The target is a DNA-binding MarR family transcriptional regulator from Humitalea rosea.

Target sequence: MQAPTLSSADAPALSRLLLLVSLAAKPFARVHEHRWGISLPEWRVLLSVRDQPGISGSELAQELGLDKMAISRAVRVLERGGYLSRKTAPGDIRRQALRLTVQGEELCAAMSPHDRALDMHLLRDLAPSEAEQFMQMLDRLVAAARSQRGQRSPSEP

Starting binder sequence: SEEELKDFKEYLKMVQDLRKMLIRKEKEAKENGDSEGYRKELKDLRKMIEVVIKNTEEIIEEVENQ

Computed backbone of the complex, before any changes:
Amino acid sequence: MQAPTLSSADAPALSRLLLLVSLAAKPFARVHEHRWGISLPEWRVLLSVRDQPGISGSELAQELGLDKMAISRAVRVLERGGYLSRKTAPGDIRRQALRLTVQGEELCAAMSPHDRALDMHLLRDLAPSEAEQFMQMLDRLVAAARSQRGQRSPSEP
Amino acid sequence: SEEELKDFKEYLKMVQDLRKMLIRKEKEAKENGDSEGYRKELKDLRKMIEVVIKNTEEIIEEVENQ
């Protein structure tokens, strides 16, 4: 008897998440790029700084699961655009605290209806209780992924 | 490009379907006697989607005129 055949479902959860992101992100990125010149990494950085004023670039890389060079490029673009400001953290000249400017807050407000529409579309076929359970499951999975990363040295990617 | 225009038109269709869904939910909430707060929330969401539709139509027009 042969060993069970490996199917396209060898990584079924990961495969589904990757497909969903691919299908959901394309029209979103084009609308934001065309209207505001904001790429997807820049959008993710902007919203994270809004939610966590004072976050550093190093903390953003950890929070978003992106490499430090991608974060650095996105921060530079947003800073040149007038959407972010930075201040050296007290007691650590190498730590730069990021905050939204007034223009950055206005940009987030302008994007918000499109962001909400994407989320409503993503969840449209779920009952409200199912959508809430889905979000809770995602939160648990993200927390678990961060715990594994946090068990490594802070100097590792 | 034709691929970009296709993507924007698909996005427009998506948000138009959301508008139809919200209009239906507003009707059902009124008929069911749901709370004023819930009905206002649905109306506010529909108004937000109307803005998204208008913005998307403007993008499509801009792309078509290139």

All structures here are computer models of the binder with its target, and every outcome is a prediction drawn from them, not a measurement.

## Variant 1

Q: What happens with threonine in place of Val15 and glutamate in place of Asn55? On the binder's first helix, Val15 grazes the target's Ala117; on its second, Asn55 hydrogen-bonds to the target's His114.

A: The modelled interface improves, and this becomes the running best. Thr15 makes no steady contact, while Glu55 keeps the hydrogen bond and adds a salt bridge to the target's Arg35. That charge pair is the likelier source of the gain, though the mutations are not tested separately.

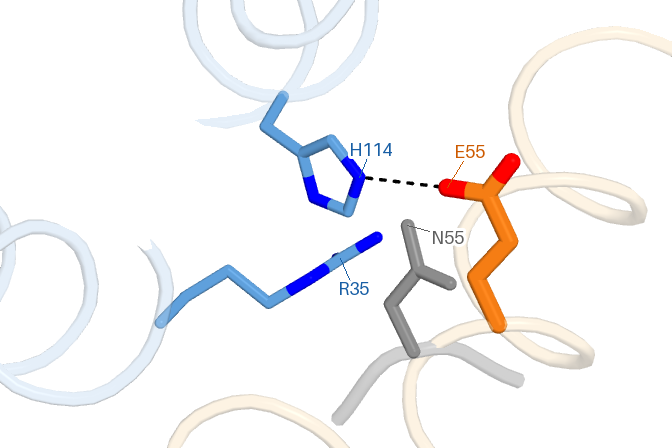
Glutamate in place of Asn55 near the target's Arg35 and His114, with the old side chain gray, the new one orange and target residues blue. Only one of the repeated predictions is pictured each time, with dashes for its possible hydrogen bonds; the description keeps to bonds found in a majority of the models.

## Variant 2

Q: How does the binder fare with methionine in place of Tyr11 and tyrosine in place of Ile49? Tyr11 lies against the target's Val31, His114 and Leu118 and hydrogen-bonds to His114, while Ile49 rests on Ala117.

A: It scores far below the running best and is dropped. The binder sits differently, with Met11 against the target's Pro27, Arg30, Val31 and His34, and Tyr49 touching and hydrogen-bonding to His114. Moving a bulky ring from one helix to the other may spoil the original fit.

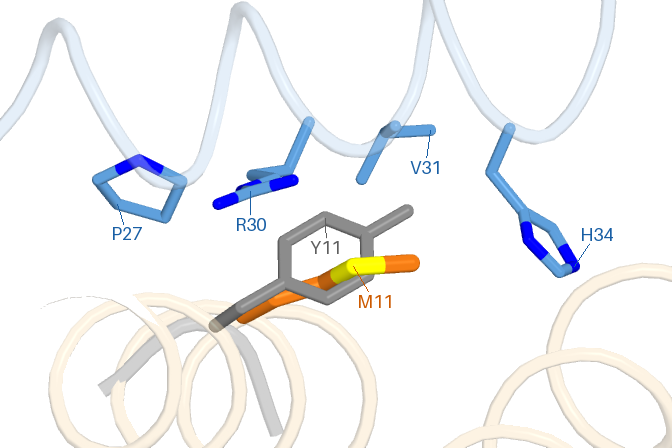
Methionine in place of Tyr11 beside the target's Pro27, Arg30, Val31 and His34, with the old binder laid onto the new pose.

## Variant 3

Q: What about glutamate in place of Met48 and alanine in place of Val52? Both are on the second helix and touch the target's Pro113; Met48 also meets Arg116, and Val52 meets His114.

A: The pair is expected to hurt and is not kept. Both positions retain their partners, and Glu48 even forms a salt bridge with Arg116. Perhaps that does not repay the loss of hydrophobic surface over Pro113.

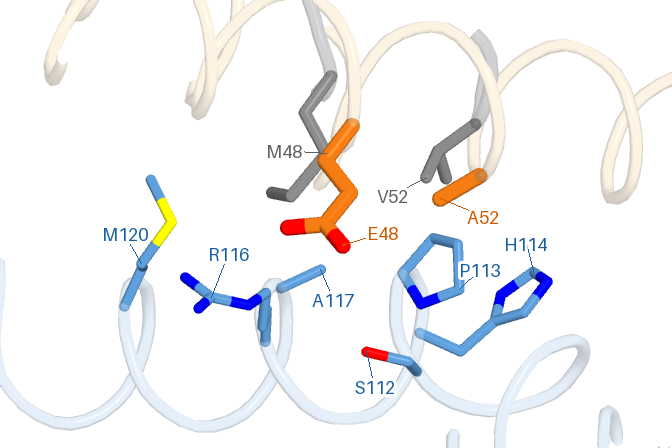
Glutamate in place of Met48 and alanine in place of Val52, with target residues including Pro113, His114 and Arg116.

## Variant 4

Q: What if alanine in place of Val52 comes with aspartate in place of Glu4? Val52 rests on the target's Pro113 and His114, and Glu4, early in the first helix, only brushes His34.

A: The variant scores level with the running best, which stays. Asp4 finds no steady partner and Ala52 keeps both of its own. The binder's Met48, Ile49 and Val51 gain contacts with the target's Ser112, Met120 and Pro113, respectively. Alanine seems tolerable here, which points to Glu48 as the likelier problem in variant 3.

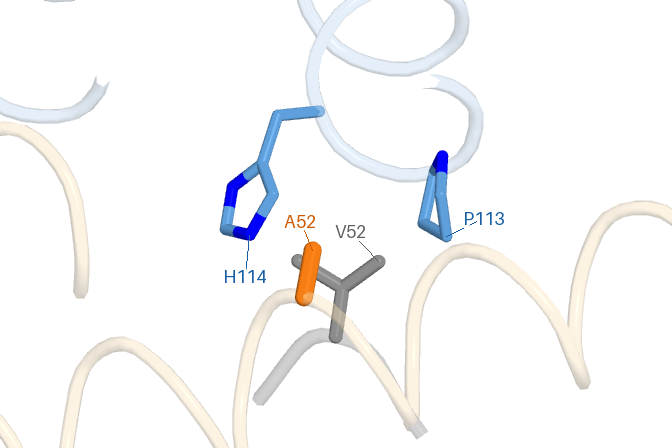
Alanine in place of Val52 beside the target's Pro113 and His114.

## Variant 5

Q: What comes of lysine in place of Tyr11 and leucine in place of Glu55? Both old residues hydrogen-bond to the target's His114. Tyr11 also lies against Val31 and Leu118, and Glu55 pairs with Arg35.

A: The modelled interface deteriorates sharply, so neither is kept. No reliable pose emerges from which to read contacts. Plausibly, lysine brings a charge into largely hydrophobic surroundings, while leucine cannot make either of glutamate's polar bonds.

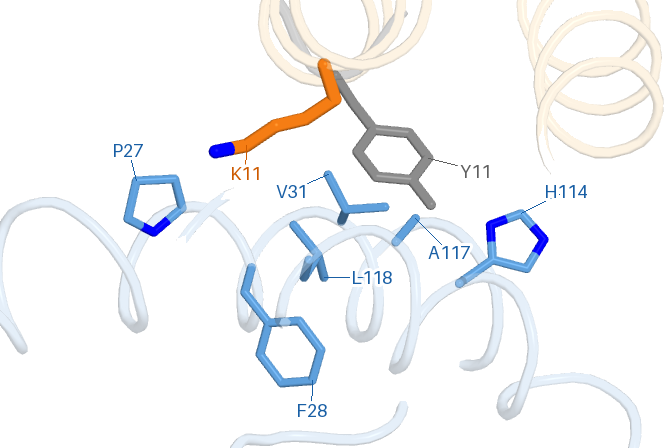
Lysine in place of Tyr11 near the target's Phe28, Val31, His114 and Leu118, with the variant laid onto the earlier design's pose.

## Variant 6

Q: How does aspartate in place of Glu4 do alongside leucine in place of Phe8? Glu4 skims the target's His34, and Phe8, a helical turn away, presses on Val31 and His34.

A: Together they are expected to help, and both enter the running best. Asp4 now forms a salt bridge with the target's Arg30 and a hydrogen bond with His34, while Leu8 lies against Arg30 and Val31. The binder's Asp7, Tyr11 and Val63 also gain contacts. Since Asp4 had no steady partner in variant 4, the smaller leucine may be what lets it reach the target.

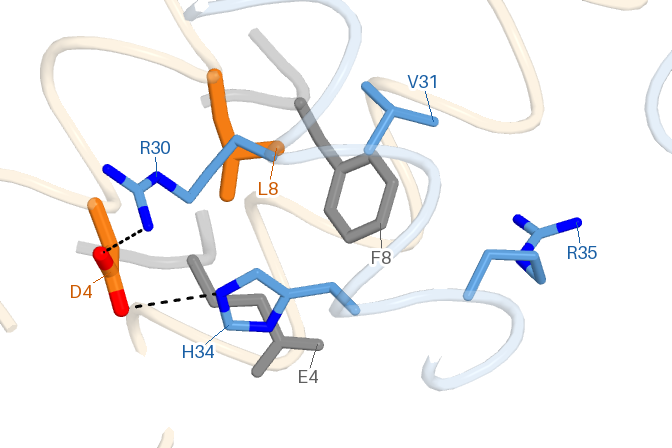
Leucine in place of Phe8 and aspartate in place of Glu4, with the target's Arg30, Val31, His34 and Arg35.

## Variant 7

Q: What follows from phenylalanine in place of Asp7, isoleucine in place of Tyr11 and tyrosine in place of Glu55? Asp7 touches the target's Lys26 and pairs with Arg30. Tyr11 covers Pro27, Phe28 and Val31, Glu55 pairs with Arg35, and both hydrogen-bond to His114.

A: This variant scores far below the running best and is discarded. The model cannot place it with confidence. Removing two acids that face arginines is a likely cause, but isoleucine's share is unknown.

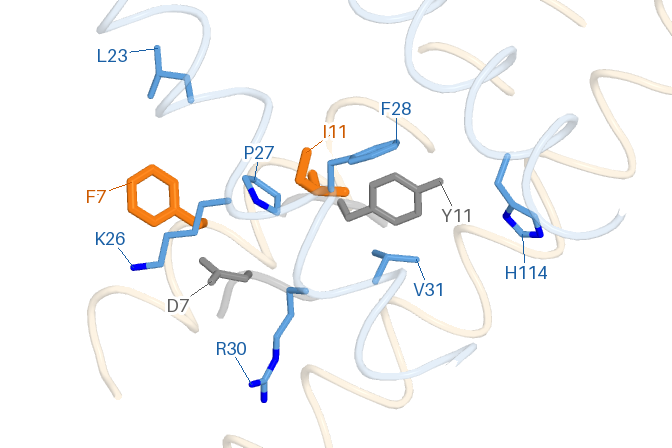
Isoleucine in place of Tyr11 and phenylalanine in place of Asp7, with target residues including Lys26, Pro27, Arg30 and Val31.

## Variant 8

Q: What is the effect of isoleucine in place of Met14, aspartate in place of Leu45 and valine in place of Ile59? Met14, on the first helix, touches the target's Pro27 and His121. On the second, Leu45 grazes Arg116 and Met120, and Ile59 rests on His34 and Arg35.

A: The modelled interface improves, and all three are carried forward. Asp45 forms a salt bridge with Arg116 and lies against Met120. Ile14 keeps only His121, Val59 keeps both partners, and the binder's Leu22 leaves Met120. The new charge pair may explain the gain, though no mutation is isolated.

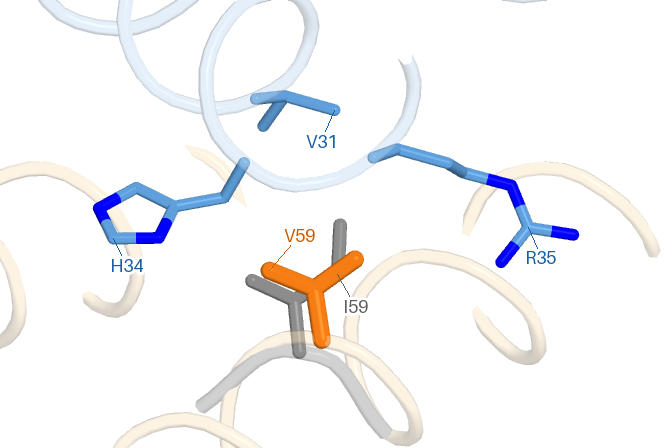
Valine in place of Ile59 beside the target's Val31, His34 and Arg35.

## Variant 9

Q: How about phenylalanine in place of Leu18, lysine in place of Glu55 and serine in place of Val63? Leu18, on the first helix, sits against the target's Ala117, Met120 and His121. Glu55 bonds to Arg35 and His114, and Val63, late in the second helix, touches His34.

A: These are expected to hurt badly and are left behind. No dependable pose results. Lysine would put a positive charge beside Arg35, and phenylalanine may fit leucine's site poorly.

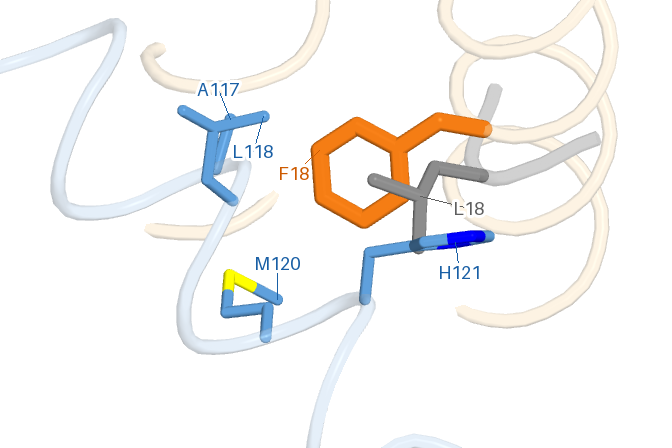
Phenylalanine in place of Leu18 near the target's Ala117, Leu118, Met120 and His121.

## Variant 10

Q: What happens with proline in place of Leu8, alanine in place of Leu18 and alanine in place of Val63? Leu8 contacts the target's Arg30 and Val31; Leu18 contacts Ala117, Met120 and His121; and Val63 contacts His34.

A: The result scores far below the running best, which stands. The binder's placement is too uncertain to give contacts. Proline tends to break helices, and the alanines strip away hydrophobic surface, so either could be responsible.

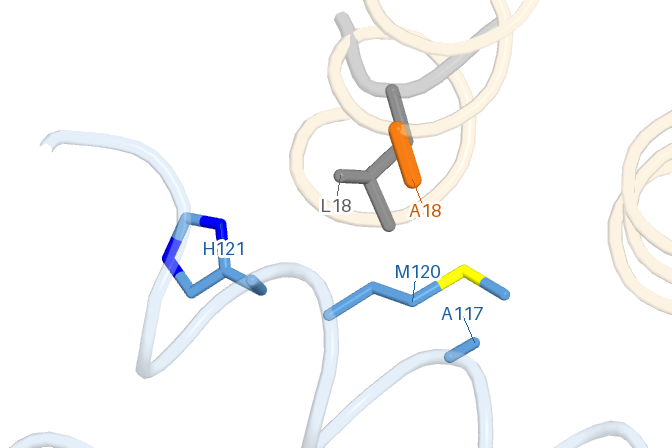
Alanine in place of Leu18 near the target's Ala117, Met120 and His121.

## Variant 11

Q: What comes of asparagine in place of Tyr11 and valine in place of Thr56? Tyr11 covers the target's Pro27, Phe28 and Val31 and hydrogen-bonds to His114, which Thr56, on the second helix, just brushes.

A: This pair scores above the running best and replaces it. Asn11 loses the bond to His114 but keeps the other three partners and hydrogen-bonds to the backbone of Pro27. Val56 only grazes Val31 and His114. The binder's Ile14 and Thr15 now reach the target's Phe28, suggesting that a compact residue at 11 lets the first helix settle closer, although Val56 may contribute.

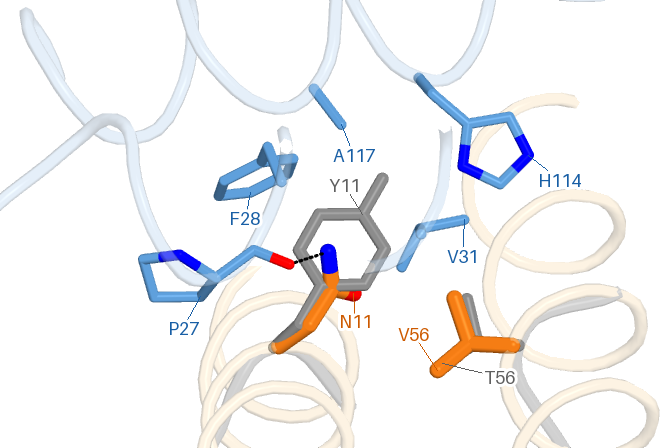
Asparagine in place of Tyr11 and valine in place of Thr56, with the target's Pro27, Phe28, Val31, His114 and Ala117.

## Variant 12

Q: How does the binder do with asparagine in place of Asp4, valine in place of Asp7 and leucine in place of Glu58? Both aspartates pair with the target's Arg30, with Asp4 also bonding to His34 and Asp7 touching Lys26. Glu58, on the second helix, pairs with Arg35.

A: The modelled interface deteriorates greatly, and the mutations are dropped. Asn4 hydrogen-bonds to Arg30, Val7 lies against Lys26, Pro27 and Arg30, and Leu58 has no steady partner. The binder's Asn11 also leaves the target's Phe28. Neutral contacts apparently cannot replace the lost salt bridges.

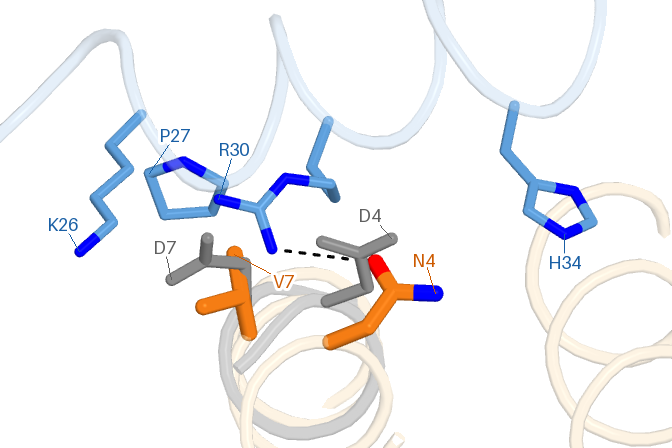
Valine in place of Asp7 and asparagine in place of Asp4, with the target's Lys26, Pro27, Arg30 and His34.

## Variant 13

Q: What about glycine in place of Asp7 and valine in place of Ile14? Asp7 touches the target's Lys26 and pairs with Arg30, while Ile14 rests on Phe28 and His121.

A: The combination is expected to hurt and is set aside. Val14 keeps both partners, but Gly7 hardly reaches Pro27 and Arg30, and the binder's Asp4 no longer lies against Arg30. The missing salt bridge is a likely cause, and glycine may also loosen the helix.

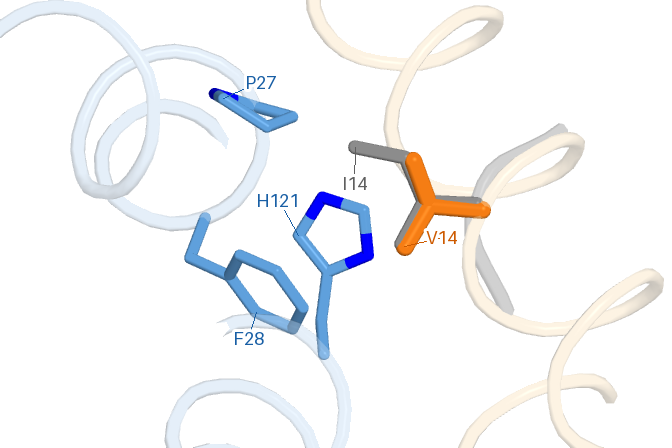
Valine in place of Ile14 beside the target's Pro27, Phe28 and His121.

## Variant 14

Q: What is the effect of tyrosine in place of Asp7 and leucine in place of Val52? Asp7 meets the target's Lys26 and Arg30, and Val52 meets Pro113 and His114.

A: The variant scores below the running best and is not adopted. Tyr7 lies along Lys26, Pro27 and Arg30 without a salt bridge, and Leu52 keeps valine's partners. The binder's Leu8 gains the target's His34, but Asn11 and Thr15 lose Phe28. Added bulk seems a poor substitute for the charge at 7.

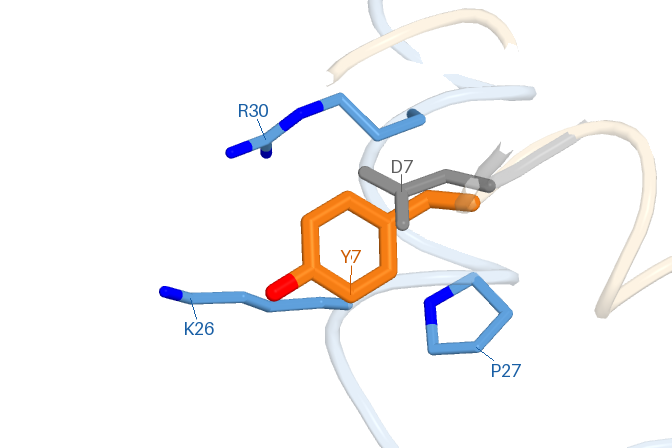
Tyrosine in place of Asp7 beside the target's Lys26, Pro27 and Arg30.

## Variant 15

Q: What follows from glutamine in place of Leu8 and arginine in place of Asn11? Leu8 rests on the target's Arg30 and Val31. Asn11 nestles against Pro27, Phe28 and Val31, bonding to Pro27's backbone.

A: The modelled interface deteriorates severely, so the running best is retained. No pose can be trusted. Arginine is probably too long and too charged for this site near Arg30, and glutamine offers Val31 a less hydrophobic partner.

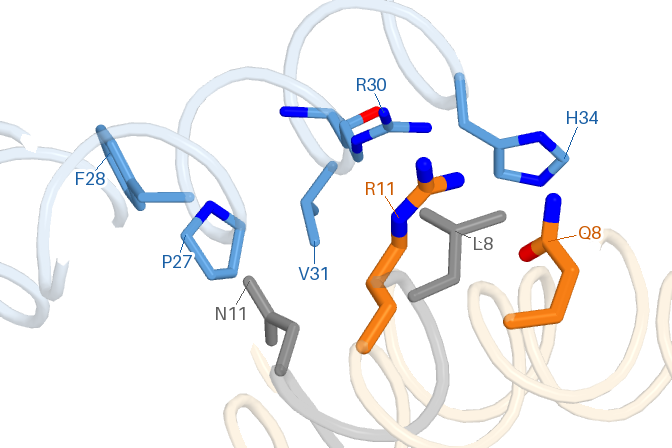
Arginine in place of Asn11 and glutamine in place of Leu8, with the target's Pro27, Phe28, Arg30, Val31 and His34.

## Variant 16

Q: What happens with isoleucine in place of Asp7, tyrosine in place of Glu10 and arginine in place of Val56? Asp7 touches the target's Lys26 and pairs with Arg30, Glu10 touches Pro27, and Val56 skims Val31 and His114.

A: They are expected to hurt considerably, and none is kept. Ile7 lies against Pro27 and Arg30, Tyr10 grazes His121, and Arg56 reaches Phe28 and hydrogen-bonds to His114. The binder's Leu8 gains His34, but its Asp4, Thr15 and Leu18 stop resting on the target's Arg30, Phe28 and Ala117, respectively. Besides the lost salt bridge, the long arginine may push the surfaces apart.

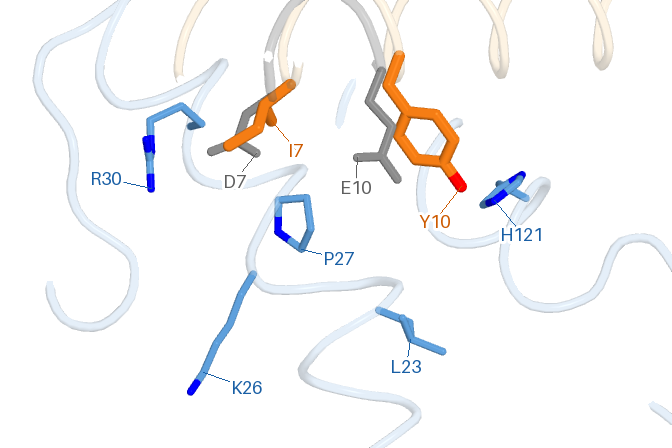
Isoleucine in place of Asp7 and tyrosine in place of Glu10, with target residues including Lys26, Pro27, Arg30 and His121.

## The overall best design

Variant 11 is the overall best, carrying the mutations of variants 1, 6, 8 and 11. It scores far above the starting binder, and its interface is modelled with confidence.

Final binder sequence: SEEDLKDLKENLKITQDLRKMLIRKEKEAKENGDSEGYRKELKDDRKMIEVVIKEVEEVIEEVENQ

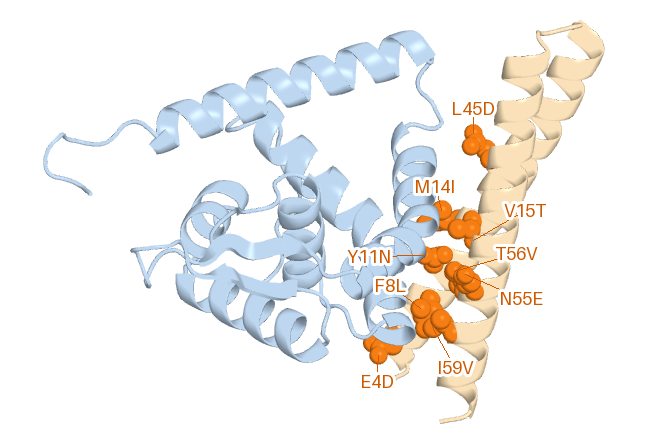
The whole final complex, with the target pale blue, the binder pale orange and side chains that differ from the start as orange spheres.

## What the predictions favor

The predictions favor acids facing the target's arginines: the binder's Asp4 and Asp7 at Arg30, Asp45 at Arg116, and Glu55 and Glu58 at Arg35. Every variant that removes Asp7 or Glu55 scores lower, though always with other mutations present.

Between these charges, they favor moderately sized hydrophobic side chains. The binder's Leu8 covers the target's Val31, Ile14 meets Phe28 and His121, and Leu18 and Ile49 cover Ala117 and Met120. Met48 and Val52 lie over Pro113, and Val59 and Val63 meet His34. At binder position 11, the preferred residue is a compact, neutral asparagine that can bond to the backbone of the target's Pro27.

The predictions argue against long, positively charged side chains at binder positions 11, 55 and 56, proline or glycine within the first helix, and trading interface acids for hydrophobic bulk. A new salt bridge may also not be worth giving up hydrophobic cover, as at position 48.